# Tuning a nanobody against a bacterial ABM domain-containing protein

Our target is an ABM domain-containing protein from bacteria: MPSAVEITTFRLTPGLTLDAFIAANADIDPWLQTQPGFISRHICLREDGVVVDMLLWDSVEAGHRAANGVTTEMAASPVHAAIDQSTVTWTIAEARHVVIRR

Our starting binder is this nanobody: EVQLVESGGGLVQPGRSLTLSCAASGFTGNNGYMGWYRQAPGKQRELVAAISATGTLYIDSVRGRFTISRDNAKNSIYLQMNSLRPEDTALYYCARMEWLPEPFSKKYYWGQGTQVTVSS

Predicted starting complex, target first:
Amino acid sequence: MPSAVEITTFRLTPGLTLDAFIAANADIDPWLQTQPGFISRHICLREDGVVVDMLLWDSVEAGHRAANGVTTEMAASPVHAAIDQSTVTWTIAEARHVVIRR
Amino acid sequence: EVQLVESGGGLVQPGRSLTLSCAASGFTGNNGYMGWYRQAPGKQRELVAAISATGTLYIDSVRGRFTISRDNAKNSIYLQMNSLRPEDTALYYCARMEWLPEPFSKKYYWGQGTQVTVSS
């Protein structure tokens, strides 16, 4: 089954650092470990201050299901207060070419 | 009717402490979080701290000085503000965020605010 790449970009609420955002994920990380098809998550900060939150899933469907779960099952997470919602861009796409180091 | 009522604001000298309280009533669901926001004159409202059953979040300028807490039995949240500085002067709002059925759609409920003024 081809994997899928989910990419979310956003700015943080003014006054927050990336480290504070990462710490706010203390409830999300274990929830992700229980999500069917979850492979990995990478949280990055671009030089212009945009957070890049990249997740790998074993399918697009798994990513969509979890995205719905983050606002339902994890609706109460304080992580949601950290995100400037007006700046969010969300995409998910099937990986059609993958190279992994041997 | 839904209501958020803040209290505990006042005028204090730098370095002193205040505790803000917010009582929530009339809400029938709880699918989000509560928090404190503040707004100084001429500035936009900004997050200070948020709390839910699963965790807390603080902006960097208050971390280590402010502590958010909740009392589920009283449907209330609190903000303990220590080592207050003049830049903490603002109208402090209690807020509740609930998710709407549409994806990524939030609804905020706001109190009327309580003034905190830090001045010598």

Let's look at the site, numbering each chain sequentially, without an antibody scheme. The binder's CDR loops gather around the target's stretch from T71 to Q85, which is rich in alanine and includes H80. CDR2 and the adjoining framework also reach target G15 to T17.

The effect of every change is inferred from modelling, so structures and outcomes alike are computed, not measured. Each variant is compared with its parent, the best design so far.

## 1. L57F and F104M

In CDR2, L57 rests against target L16, A81 and A82; in CDR3, F104 touches target T71. Predicted binding is greatly reduced, and the binder cannot be placed reliably. Phenylalanine may be too bulky at 57, although either change could be responsible.

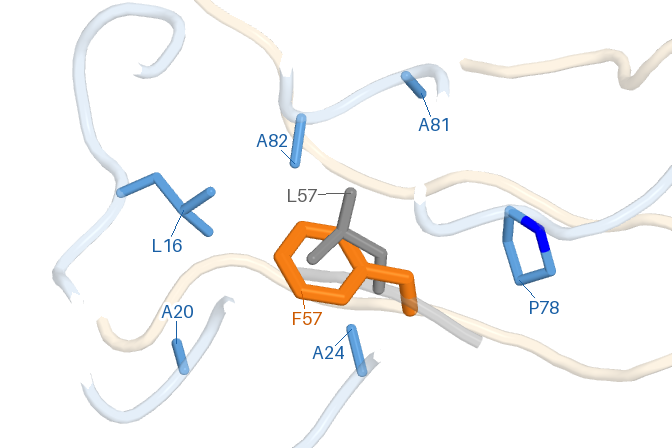
L57F near target L16, A81 and A82, with the old side chain gray, the new one orange and target residues blue. Only one of the repeated predictions is pictured each time, with dashes for its possible hydrogen bonds; only those that persist from model to model count as bonds in the text.

## 2. Y33K and T56P

Y33, in CDR1, lies against target H80 and A81, while T56, in CDR2, grazes target P78. This variant ranks far lower, with no dependable pose. Lysine may bury a charge where a ring fits, and proline may distort CDR2.

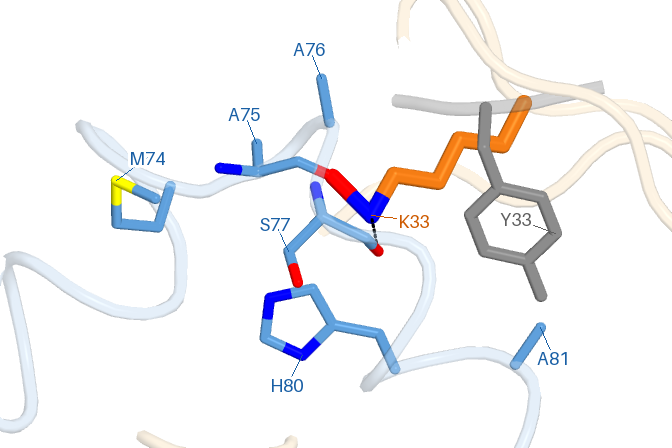
Y33K beside target H80 and A81.

## 3. S52I and L57F

S52, in CDR2, hydrogen-bonds to the backbone of target A76, and L57 meets target L16, A81 and A82. We see a large predicted loss and an uncertain binding mode. Isoleucine cannot make serine's hydrogen bond, and both changes could crowd the interface.

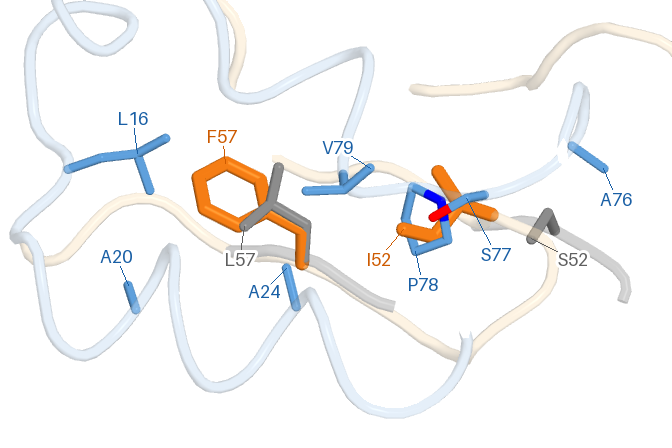
L57F and S52I, laid onto the parent's pose, near target L16, A76 and P78.

## 4. N31S, P103I and K106Y

N31, in CDR1, brushes target A75 and A76. In CDR3, P103 has no lasting contact, while K106 hydrogen-bonds to target Q85 and the backbone of H80. The variant is predicted to bind far worse. Its placement is unresolved, so losing lysine's bonds is only one possible cause.

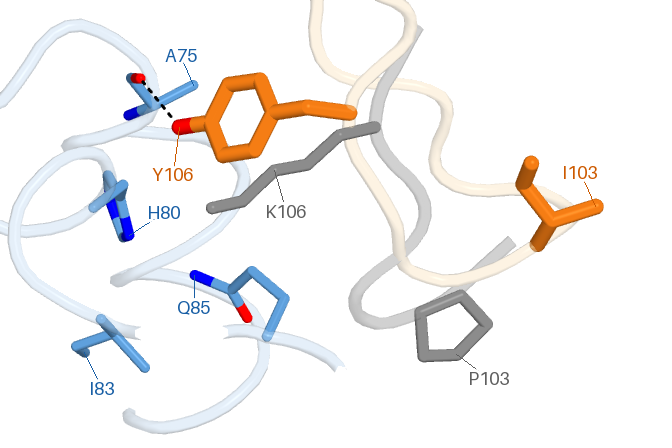
K106Y and P103I with target H80, I83 and Q85.

## 5. G55L, W99Y and F104Y

G55, in CDR2, hardly reaches target P78. W99, in CDR3, covers target T71, A75 and H80 and hydrogen-bonds to the A75 backbone; binder F104 also touches T71. Predicted binding is improved, and this becomes the parent.

L55 now spreads across target A24, A26, D27 and P78, and binder L57 adds target A20 and P78. Y99 keeps its neighbours but bonds to target H80, while Y104 only skims target W90. Binder S52 and T54 lose their hydrogen bonds to target A76 and D27. The surface that leucine buries plausibly outweighs those losses, but no change is isolated here.

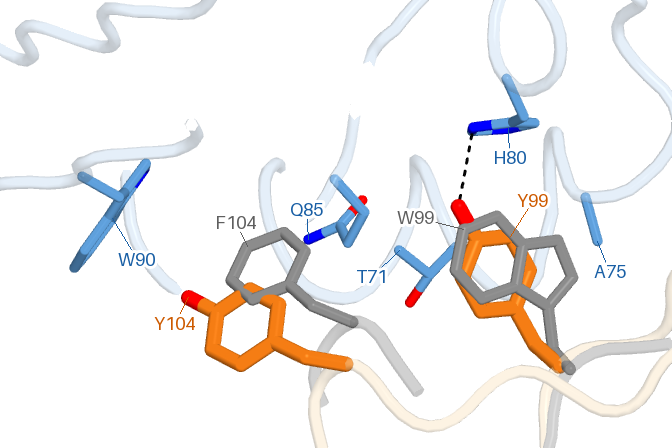
W99Y and F104Y with target T71, A75, H80 and W90.

## 6. Y33V

Now we change only Y33, the ring against target H80 and A81. The variant ranks lower. Valine touches target A76 instead, and framework L47 loses target T13. A short side chain probably cannot span the surface that tyrosine covers.

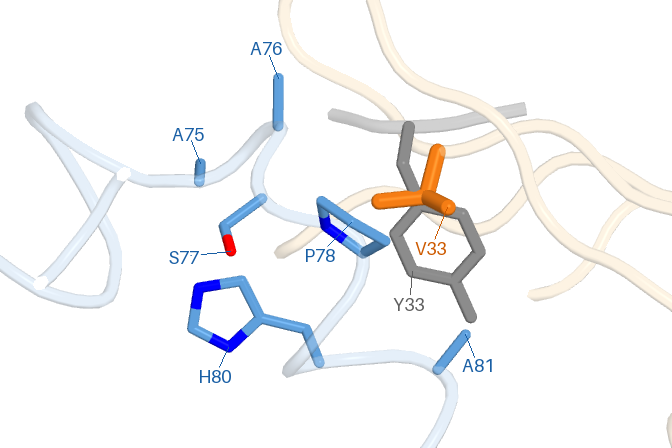
Y33V near target A76, H80 and A81.

## 7. Y99V

Y99 lies over target T71, A75 and H80, hydrogen-bonding to the histidine. With valine, predicted binding is reduced. T71 and H80 stay in contact, but A75 and the bond are gone, and binder L57 loses target A81. This patch seems to favor a large ring that can donate a hydrogen bond.

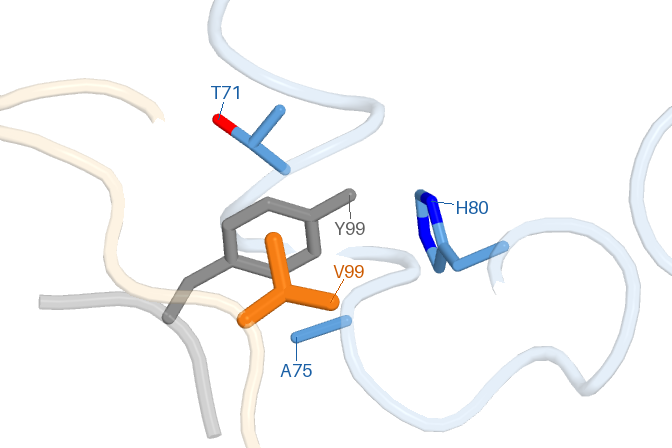
Y99V facing target T71, A75 and H80.

## 8. M97L

M97, in CDR3, leans on target H80. Leucine brings a large predicted loss, leaving no trustworthy pose to inspect. Both residues are hydrophobic, so shape is the likely issue: flexible, unbranched methionine may fit where a branched chain cannot.

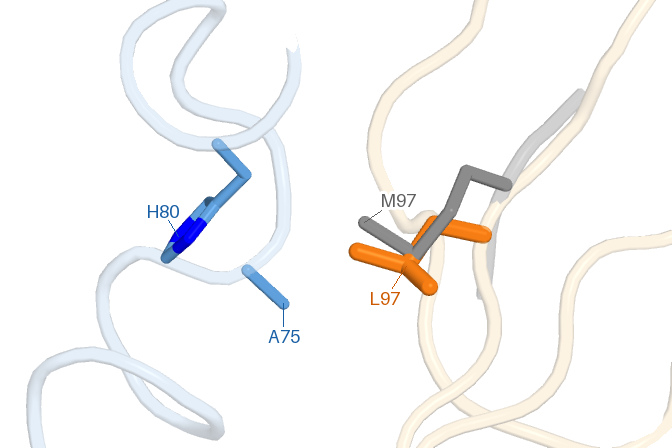
M97L next to target A75 and H80.

## 9. L55Q, Y99W and K106N

L55 covers target A24, A26, D27 and P78, Y99 bonds to target H80, and K106 rests on target Q85. The combination ranks far lower.

Q55 loses target A24, N106 scarcely reaches target Q85, and W99 bonds to the target's A75 backbone. Binder L57 and I59 also lose target A20 and L16, respectively. A more polar 55 and a shorter 106 could both loosen the fit.

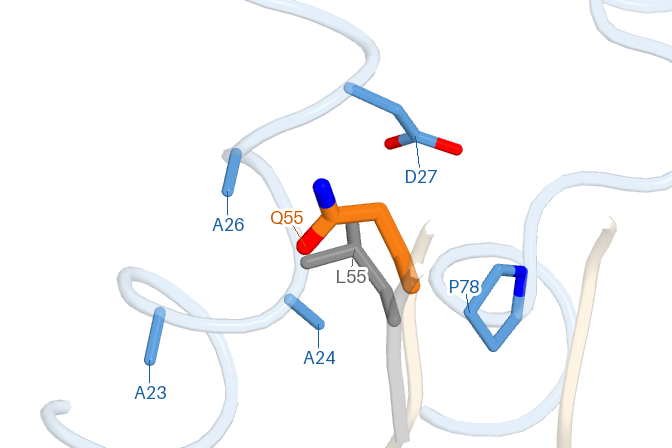
L55Q over target A24, A26, D27 and P78.

## 10. G32D, L57V and Y99F

G32, in CDR1, lightly contacts target A75 and A76. L57 nestles among target L16, A20, P78, A81 and A82, and Y99 bonds to target H80. Predicted binding is sharply reduced, and the complex is poorly defined. The added charge, the shorter side chain and the missing hydroxyl could each contribute.

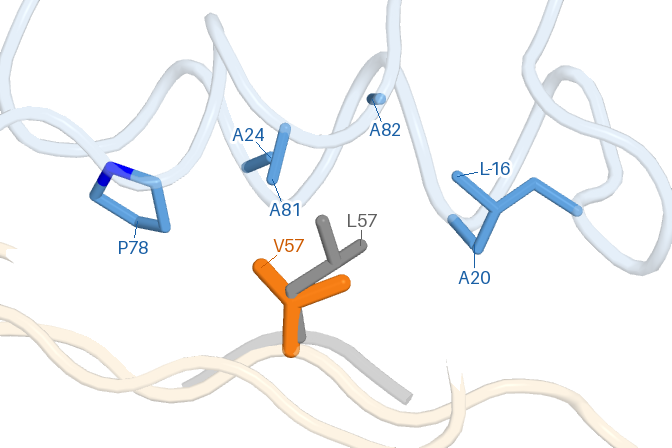
L57V among target L16, A20, P78, A81 and A82.

## 11. Y33F, A50L and Y104F

Y33 meets target H80 and A81. A50, in CDR2, just reaches target P78 and A81, and Y104 skims target W90. This variant is predicted to bind much worse.

F33 leaves target H80 for A76, S77 and P78, keeping A81, and F104 has no steady partner. L50 presses on target P78 and A81, both of which binder L57 loses. That suggests the larger residue at 50 displaces a useful neighbour.

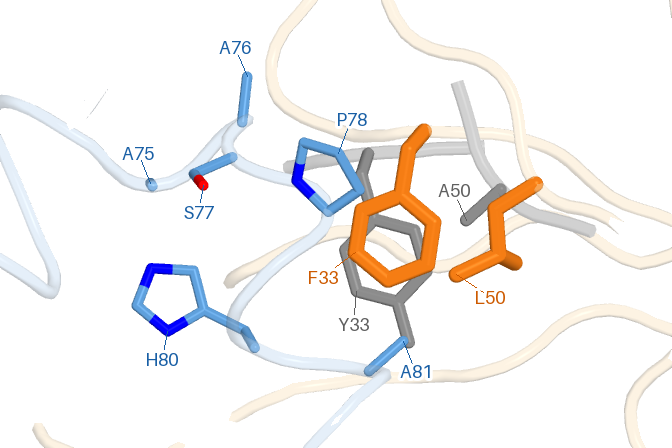
Y33F and A50L near target A76, P78, H80 and A81.

## 12. Y33T

We return to Y33 alone, beside target H80 and A81. Threonine ranks far lower. It hydrogen-bonds to the backbone of target S77 but gives up the ring's contacts, and binder L57 loses target A81. The new bond apparently cannot replace that packing, though the contacts don't explain why threonine costs more than valine.

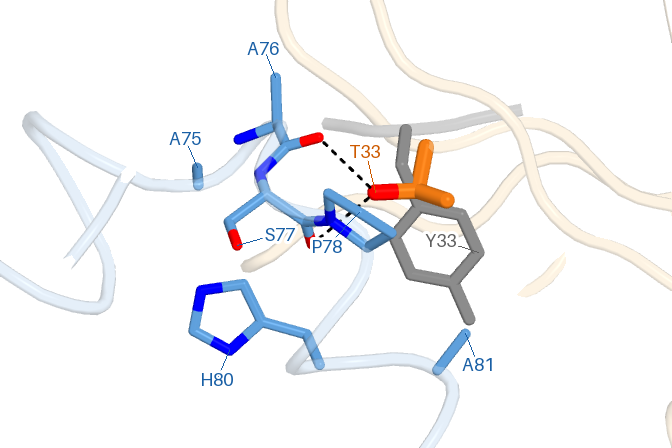
Y33T near target S77, H80 and A81.

## 13. A50V and L57Y

A50 sits at the edge of target P78 and A81, and L57 fills the hydrophobic hollow between these and target L16. The predicted loss is large, with no clear docking arrangement. Enlarging both residues probably overfills the space.

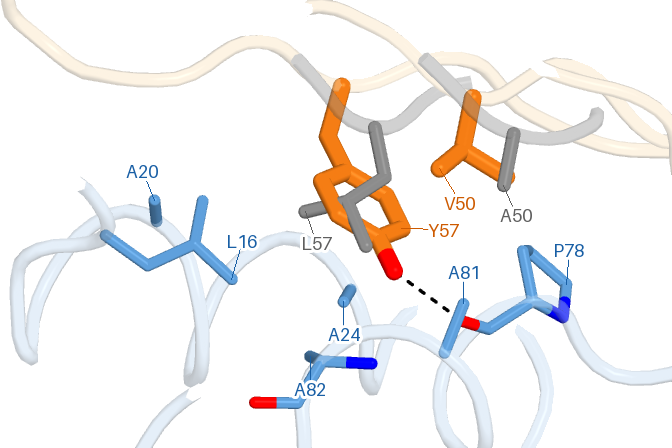
L57Y and A50V with target L16, P78, A81 and A82.

## 14. Y104P

Y104 makes only glancing contact with target W90. Proline gives a predicted gain, and we carry it forward. P104 settles against target T71, although binder K106 slips off target Q85. Phenylalanine also reaches T71 in the starting design, so proline's particular contribution may be to stiffen CDR3 in a suitable shape.

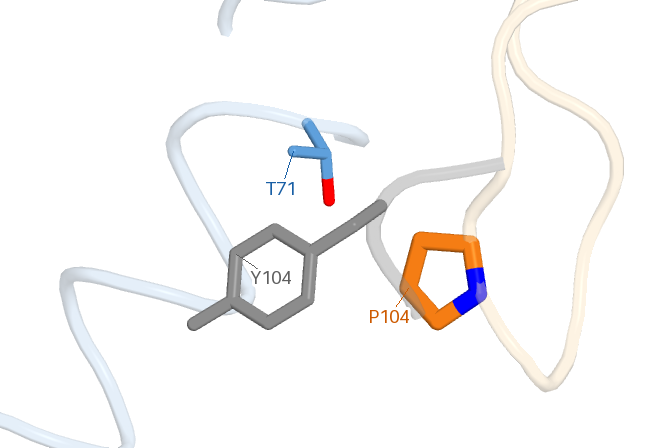
Y104P beside target T71, with the old binder laid onto the new pose.

## 15. L57W

In this parent, L57 touches target L16, A20, P78 and A82. With tryptophan, predicted binding is greatly reduced and no reliable pose emerges. This single change supports the idea that the hollow is too tight for an aromatic ring.

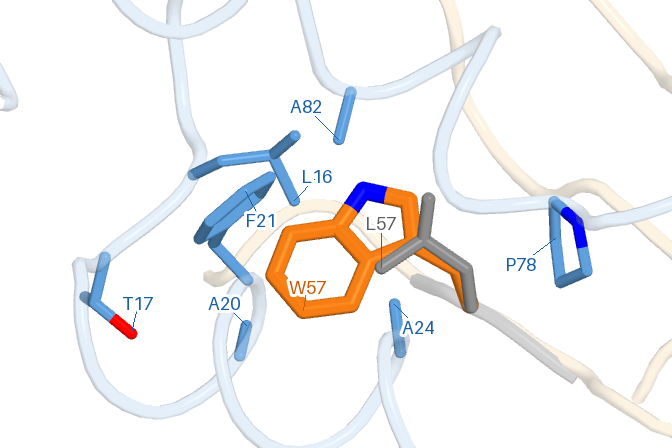
L57W, laid onto the parent's pose, among target L16, A20, P78 and A82.

## 16. Y99T and P104T

Y99 covers target T71, A75 and H80, and P104 adjoins target T71. The variant ranks far lower. T99 only grazes target T71 and A75, as T104 does target T72. Binder M97 loses its packing against target H80, and K106 its bond to that residue's backbone, suggesting that CDR3 loosens as a whole.

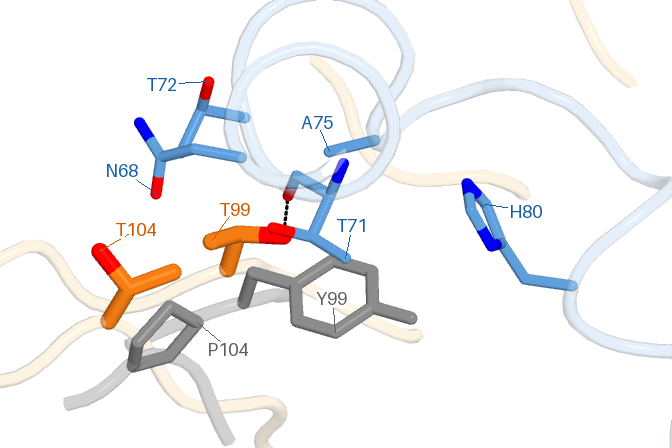
Y99T and P104T with target T71, T72, A75 and H80.

## 17. S52G and Y99W

S52 now only brushes target A76 and P78, while Y99 covers target T71, A75 and H80 and bonds to the histidine. This variant is predicted to bind better, so both changes are kept.

G52 remains a marginal contact. W99 covers the same patch but bonds to the target's A75 backbone, and binder K106 gains a bond to the backbone of target I83 and regains Q85. Glycine may let the loops settle, or tryptophan may suit this CDR3. Since Y99W also appears in the much lower-ranked variant 9, we cannot credit it alone.

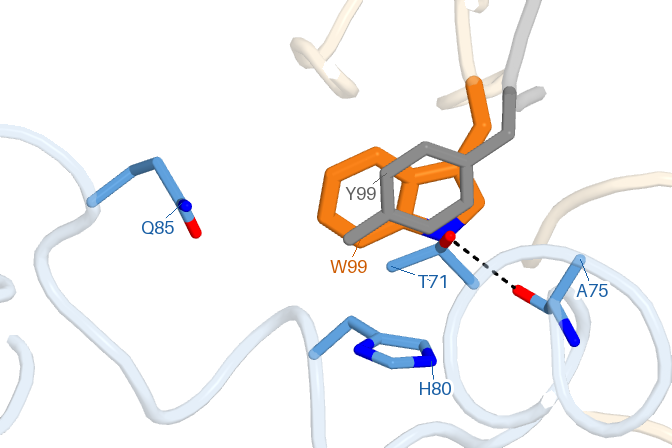
Y99W with target T71, A75, H80 and Q85.

## What this target wants

Variant 17 is the best overall and ranks far higher than the start, from which it differs by S52G, G55L and F104P.

Here is its sequence: EVQLVESGGGLVQPGRSLTLSCAASGFTGNNGYMGWYRQAPGKQRELVAAIGATLTLYIDSVRGRFTISRDNAKNSIYLQMNSLRPEDTALYYCARMEWLPEPPSKKYYWGQGTQVTVSS

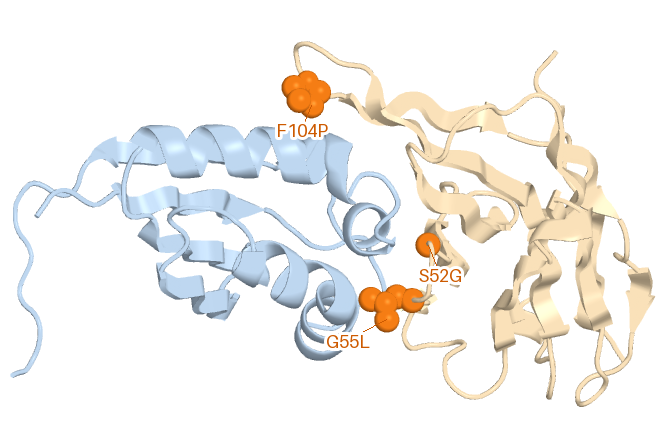
The final complex, with the target pale blue, the binder pale orange and side chains that differ from the start as orange spheres.

Around target H80, the predictions favor a binder with tyrosine at 33, methionine at 97 and a large hydrogen-bonding ring, tryptophan or tyrosine, at 99. The best design also has proline at 104, against target T71, and a long lysine at 106 that reaches the target's backbone.

In CDR2, they favor leucine at 55, across target A24 and P78, and at 57, in the hollow by target L16. Small residues at 50 and 52 appear to suit, though that evidence comes from combined changes. Binder L47, I59 and D60 hold the target's T13 to L16 loop but are never varied.

What the predictions disfavor is aromatic bulk at 57, branching at 97, and trading the rings at 33 or 99 for short side chains.